A tryptophan, set in a helix with a histidine one turn away, is the most distinctive residue of this site on adenosylcobinamide kinase from Eubacteriales. The binder is a 123-residue nanobody, numbered sequentially along its chain rather than by an antibody scheme. Every structure here is computed, and every effect on binding is estimated from the modelled interface, not measured.

Target sequence: MILIIGGAYQGKMAFAEQLLEEQKKNGKAGSIFPQFHMWVKAHMEADANDKISEHVNSNEKNDKLEKELREKLVQEPDTIIVCNELGCGVVPMDAFDRAWRERTGRLTCALAAQAEAVYRVTCGIGTRIK

Starting nanobody: QVQLQESGGGLVQAGSSLRLACAATGSNFRIETMGWYRQAPGKQRGMVAIIVSERLTFYADSVKGRFTISRDNAKNTVYLQMNSLKPEDTATYYCHALTRGRDDPSDGVDEYWGQGTQVTVSS

Backbone model:
Amino acid sequence: MILIIGGAYQGKMAFAEQLLEEQKKNGKAGSIFPQFHMWVKAHMEADANDKISEHVNSNEKNDKLEKELREKLVQEPDTIIVCNELGCGVVPMDAFDRAWRERTGRLTCALAAQAEAVYRVTCGIGTRIK
Amino acid sequence: QVQLQESGGGLVQAGSSLRLACAATGSNFRIETMGWYRQAPGKQRGMVAIIVSERLTFYADSVKGRFTISRDNAKNTVYLQMNSLKPEDTATYYCHALTRGRDDPSDGVDEYWGQGTQVTVSS
Repeated sequence: MILIIGGAYQGKMAFAEQLLEEQKKNGKAGSIFPQFHMWVKAHMEADANDKISEHVNSNEKNDKLEKELREKLVQEPDTIIVCNELGCGVVPMDAFDRAWRERTGRLTCALAAQAEAVYRVTCGIGTRIK
Repeated sequence: QVQLQESGGGLVQAGSSLRLACAATGSNFRIETMGWYRQAPGKQRGMVAIIVSERLTFYADSVKGRFTISRDNAKNTVYLQMNSLKPEDTATYYCHALTRGRDDPSDGVDEYWGQGTQVTVSS
């Protein structure tokens, strides 16, 4: 899988679409996983409503989610993941937003470790960093 | 502008099945992701299911194995098949979409919510 990171409004999706077209020309059946940070937020919101989360610490739920994600991505090896860098700005005042920032950062570090390539997009320009 | 219209809610007995549908309409948009959220009285709105692609779907733990999300790209429609319904599944179900403009070179993303459809499961 390929990971694409960068700030909001930097053209990450346009870059991801370019990589996807290159994969298709090489006979791969890839897809784009857009807005990965919003997917993380959605799971945090589900956790907040789940009574099971009252009895399980956040590290255990993070480990379970990371394992599930990794297993699904092994089944879809041509996935291109696009994620905003939440940790590169002002630290949020809201506690939920700080937890979201941290969880997204930890998950993207795990994704980067298994990725065959990592790109950072700035002003529409993709730079390979792995 | 995008509008999301849910359908398929209702009152059913525990153990029953329902199928929700959500159609996206509008102009000059591209769907990035679609999903289903729910809100029960006194609780926050929470994710139920997200579809990224036909083969990449995610579910809240409380619905895994019972609910299936799917998408018909030709109709810009997402579905939620809800099997083995429980009273705890009683909620307003909301369709959710992340979209982009067709000619937007930035990552400008718009978030849209449907008006909601009620699902009530009696014991």

Each mutant is built on and compared with the template, the best design up to that point.

## Leu56Arg and Phe58Val

This pair of CDR2 mutations is predicted to impair binding severely. In the template, Leu56 rests against target Phe33 and Lys72, while Phe58 lies among target Phe33, Trp39, His43, Leu69 and Lys72. Arg56 keeps Phe33 and forms a salt bridge with target Glu76, but the small Val58 reaches only target Ala42 and His43. Lost aromatic packing is a plausible cause, although the mutations are not separated here.

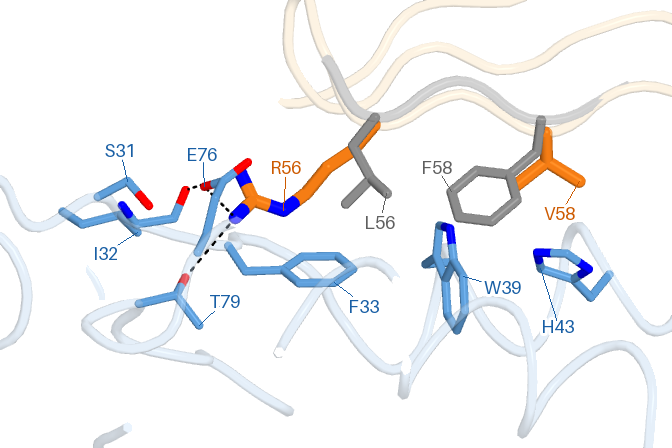
Leu56Arg and Phe58Val near target Phe33, Trp39, His43 and Glu76, with the old binder laid onto the new pose, old side chains in gray, new ones in orange and target residues in blue. Throughout, dashed lines are the polar contacts of just the one model drawn; the text follows the consensus of the predictions, so the two can differ.

## Glu32Asp

Glu32Asp, in CDR1, is predicted to improve binding. The glutamate lies against target Pro34. Aspartate keeps that contact and also meets target Gln35, forming a hydrogen bond with it, so the shorter side chain appears to place its carboxylate better. In the framework, binder Arg38 gains a salt bridge with target Asp47. This mutant becomes the template.

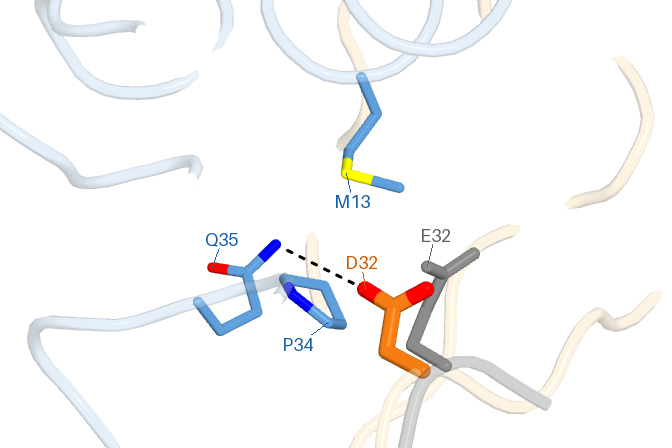
Glu32Asp beside target Met13, Pro34 and Gln35.

## Ser53Tyr

The CDR2 mutation Ser53Tyr is predicted to be deleterious. Serine only grazes target Ser31, whereas tyrosine extends across target Met13, Ile32 and Pro34 and forms a hydrogen bond with Glu17. Meanwhile, binder Thr33 leaves target Pro34 and the salt bridge from binder Arg38 disappears. The bulky ring may win its contacts at the expense of the wider fit.

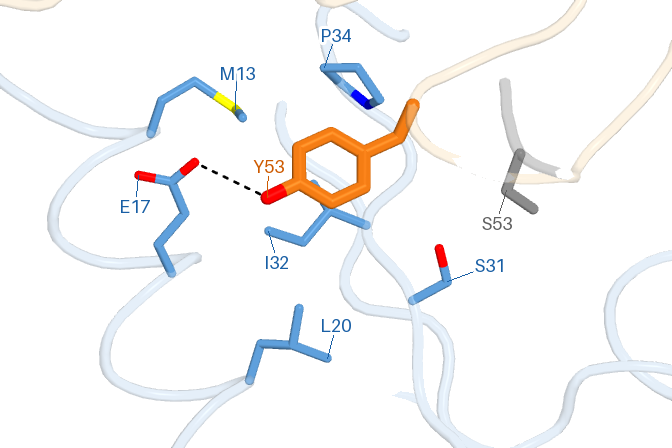
Ser53Tyr among target Met13, Glu17, Ile32 and Pro34, with the old binder laid onto the new pose.

## Phe58Arg

With Phe58Arg, the prediction is impaired binding. Arginine stays against target Trp39 and His43, adding a hydrogen bond to His43 and a salt bridge to Glu68. However, it gives up the ring's contacts with target Phe33 and Lys72, and binder Val52 also loses Phe33. The new polar bonds seem to be incomplete compensation for a phenyl ring in this largely aromatic patch.

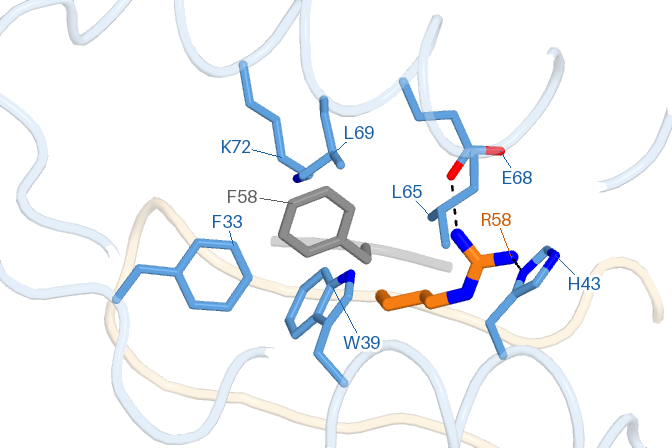
Phe58Arg with target Phe33, Trp39, His43, Glu68 and Lys72.

## Ser53Glu

Ser53Glu is predicted to be strongly deleterious. In place of serine's faint contact with target Ser31, glutamate merely brushes Ile32 and Pro34. CDR1 also loosens, as binder Asp32 loses target Gln35 and binder Thr33 loses target Pro34. A carboxylate is costly to strip of water, and finding no polar partner beside these nonpolar residues may account for the penalty.

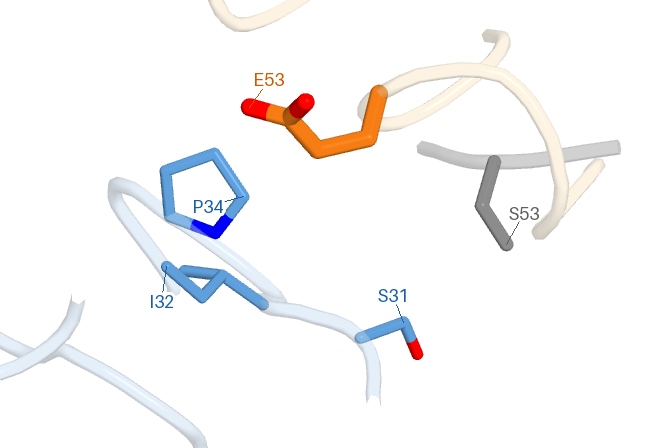
Ser53Glu near target Ser31, Ile32 and Pro34.

## Asp107Thr

In CDR3, Asp107Thr is predicted to be neutral. The aspartate touches target Gly11 and Met13 and forms hydrogen bonds with the backbone of Lys12, Met13 and Ala14, a typical arrangement for a carboxylate at the start of a helix. Threonine makes no lasting contact, and the nanobody settles into a different position, with binder Leu56 reaching target Leu73. The contacts do not explain why the loss costs so little. The template retains Asp107.

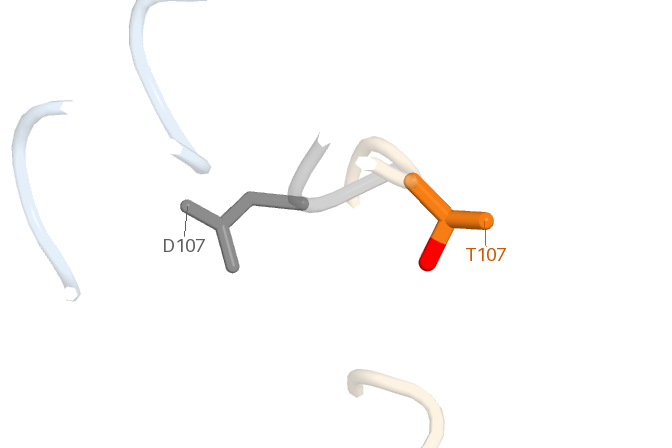
Asp107Thr, with the old binder laid onto the new pose and no target residue close enough to be drawn.

## Asp32Glu and Gly108Arg

Together, Asp32Glu and Gly108Arg are predicted to impair binding. The restored glutamate keeps target Pro34 but loses Gln35, and it sits near the like charge of target Glu17. Gly108 skims target Tyr9, while Arg108 finds no stable partner, and the binder moves on the target. The result agrees with the earlier preference for aspartate at position 32, though replacing a flexible CDR3 glycine may contribute too.

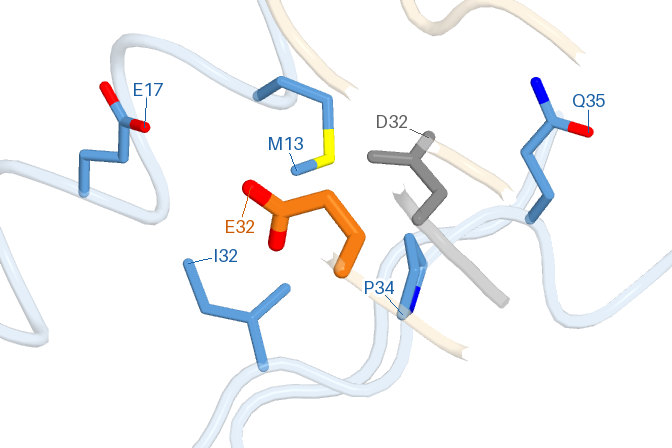
Asp32Glu with target Glu17, Pro34 and Gln35.

## Leu98Phe

No appreciable change in binding is predicted for Leu98Phe. Leucine and phenylalanine both lie against target Gln35 and Met38, so the larger CDR3 side chain recruits no new partner. The nanobody repositions, gaining a contact between binder Tyr37 and target Ala42 but losing the hydrogen bond from binder Asp32 to target Gln35. That bond is evidently not indispensable in the models. Leu98 stays in the template.

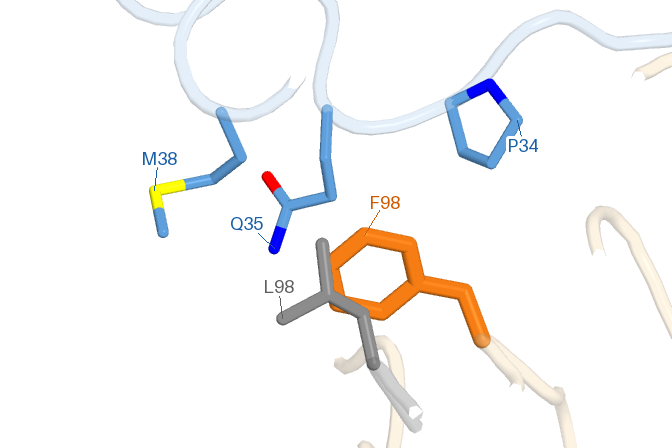
Leu98Phe beside target Pro34, Gln35 and Met38.

## Phe58Met

Phe58Met is predicted to impair binding greatly. Methionine retains target Trp39 and Lys72 but loses Phe33 and His43, and several framework contacts around target Asp47 and Ala48 go as well. Because methionine is also nonpolar, hydrophobicity alone seems insufficient here. A flat, rigid ring probably spans this patch in a way that a flexible chain cannot.

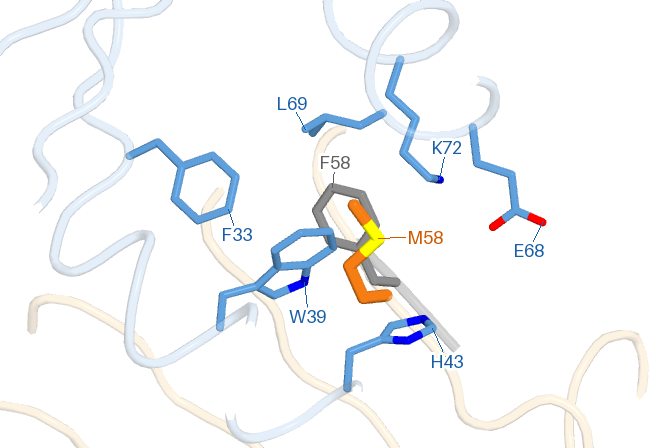
Phe58Met among target Phe33, Trp39, His43 and Lys72.

## Ser106Ala

The CDR3 mutation Ser106Ala is predicted to leave binding essentially unchanged. Both residues rest against target Tyr9, which suggests that this contact does not need the hydroxyl. The main-chain hydrogen bond between Ser106 and target Gly11 is lost as the binder adopts a different placement, but new contacts elsewhere, such as binder Met47 with target Ala46, may offset it. Serine is kept.

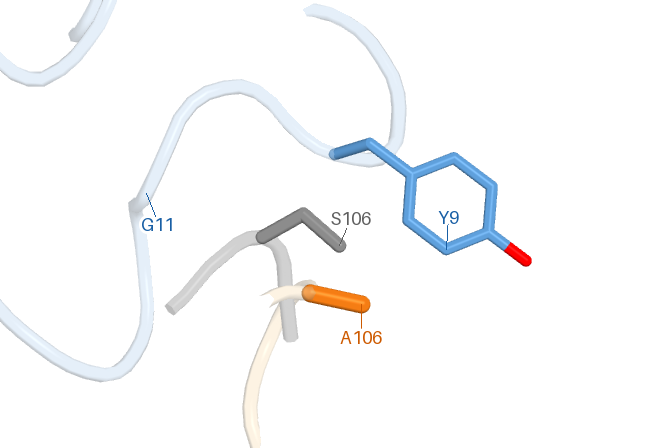
Ser106Ala next to target Tyr9 and Gly11.

## Thr33His and Asp107Asn

This double mutant is predicted to be neutral. Thr33 touches only target Pro34, whereas His33 bonds to that proline's backbone and extends to target Gln35 and Trp39. Asn107 preserves the aspartate's hydrogen bonds to the backbone of target Met13 and Ala14, but drops the bond to Lys12 and the contact with Gly11. The mutations could offset each other, or each could matter little. Neither is carried forward.

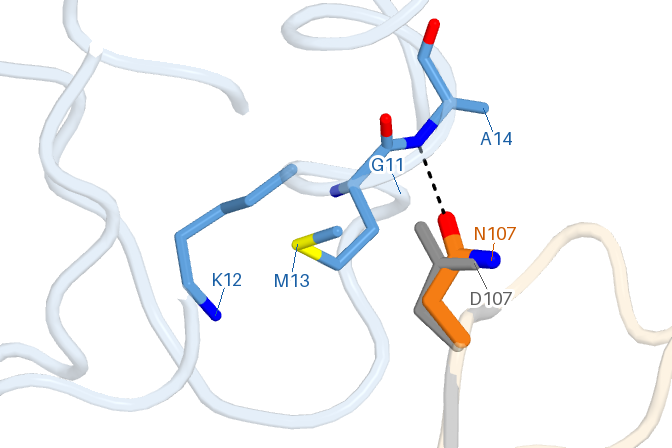
Asp107Asn beside target Gly11, Lys12, Met13 and Ala14.

## Ser53Asn and Gly101Arg

Combining Ser53Asn with Gly101Arg is predicted to be beneficial. Where serine scarcely meets target Ser31, asparagine forms hydrogen bonds with Ser31 and the backbone of Ile32. Nearby, binder Arg55 gains bonds to the backbone of target Ala29 and Gly30. A compact, uncharged amide may suit this strand better than the bulk of tyrosine or the charge of glutamate.

Neither glycine nor arginine at CDR3 position 101 makes a persistent target contact. An indirect effect on the loop remains possible, so the gain cannot be assigned to Asn53 alone. Both mutations enter the template.

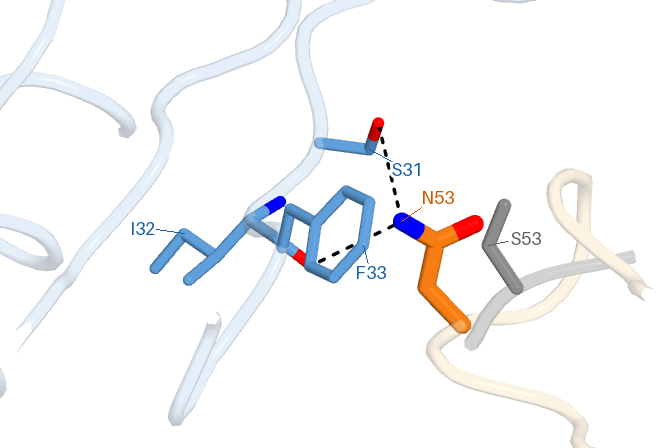
Ser53Asn along target Ser31, Ile32 and Phe33.

## Leu98Phe and Ser106Asn

On the updated template, Leu98Phe with Ser106Asn is predicted to be deleterious. Phe98 keeps target Met38 but loses leucine's contact with Gln35. Asn106 stays against target Tyr9, without serine's main-chain hydrogen bonds to Gln10 and Gly11. Binder Asp32 also parts from target Gln35. Leu98Phe alone is predicted to be neutral on the previous template, so the cost may come from Asn106, the combination or the changed background.

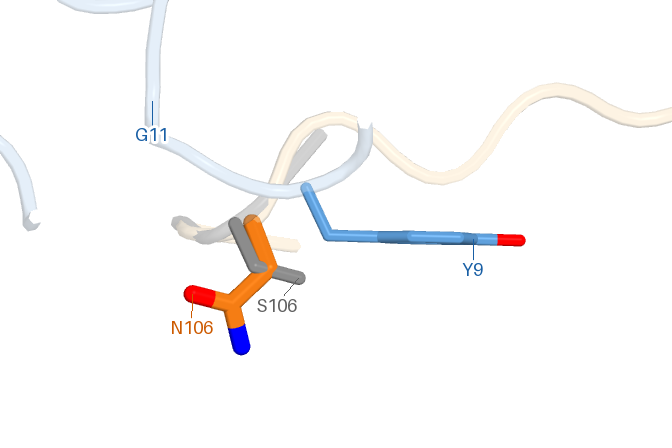
Ser106Asn next to target Tyr9 and Gly11.

## Val109Ser

Val109Ser is predicted to have little effect on binding. The CDR3 valine leans on target Gln35, while the smaller, polar serine only skims Gln35 and Tyr9. Binder Asp32 and Thr33 also lose some packing, against target Gln35 and Pro34 respectively. The valine contact therefore appears peripheral. The template is unchanged.

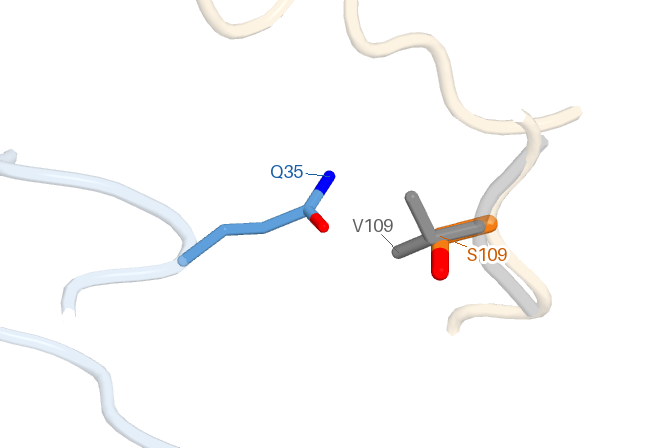
Val109Ser beside target Gln35.

## Phe58Met on the Asn53 and Arg101 template

In this background, Phe58Met is again predicted to be strongly deleterious. Methionine now lies against target Trp39, Ala42 and His43, giving up the ring's contacts with Phe33 and Lys72. In both backgrounds it keeps Trp39 but loses Phe33, which supports the inference that position 58 needs to bridge the target's strand and helix.

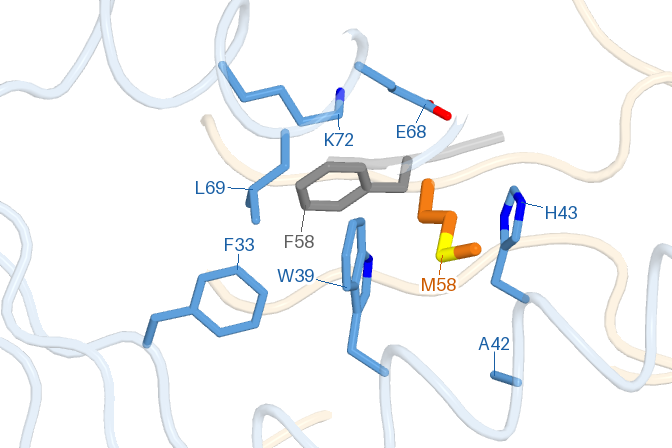
Phe58Met with target Phe33, Trp39, Ala42, His43 and Lys72.

## What the target favors

The best design overall carries Glu32Asp, Ser53Asn and Gly101Arg. Its interface is modelled with confidence, and it is predicted to bind much better than the starting nanobody.

Final nanobody: QVQLQESGGGLVQAGSSLRLACAATGSNFRIDTMGWYRQAPGKQRGMVAIIVNERLTFYADSVKGRFTISRDNAKNTVYLQMNSLKPEDTATYYCHALTRRRDDPSDGVDEYWGQGTQVTVSS

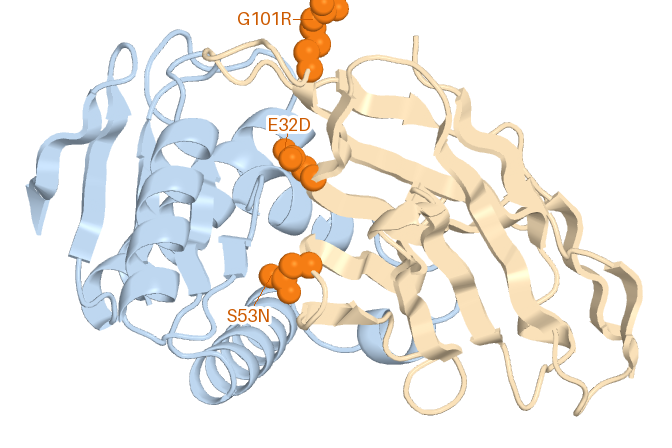
The final complex, with the target in pale blue, the binder in pale orange and the side chains that differ from the start as orange spheres.

Above all, the predictions favor phenylalanine at binder position 58, spanning target Phe33, Trp39, His43 and Lys72, with binder Val52 and Leu56 also covering Phe33. They favor a short acidic side chain at position 32, within reach of target Gln35. At position 53 they point to a compact, neutral amide that bonds to target Ser31 and Ile32, although asparagine is tested only alongside Arg101.

Around this core, binder Arg30 and Arg100 pair with target Glu17, and binder Arg55 with target Glu76, but no mutant tests these salt bridges. CDR3 appears more tolerant, since individual mutations at positions 98, 106, 107 and 109 can be made with no predicted gain or loss.

The models argue against nonaromatic replacements for Phe58 and against a bulky ring or an acidic side chain at position 53. They also disfavor Glu32 with Arg108, and Phe98 with Asn106. Added contacts do not guarantee better predicted binding: this site seems to prefer an intact aromatic center bordered by short, well-placed polar groups.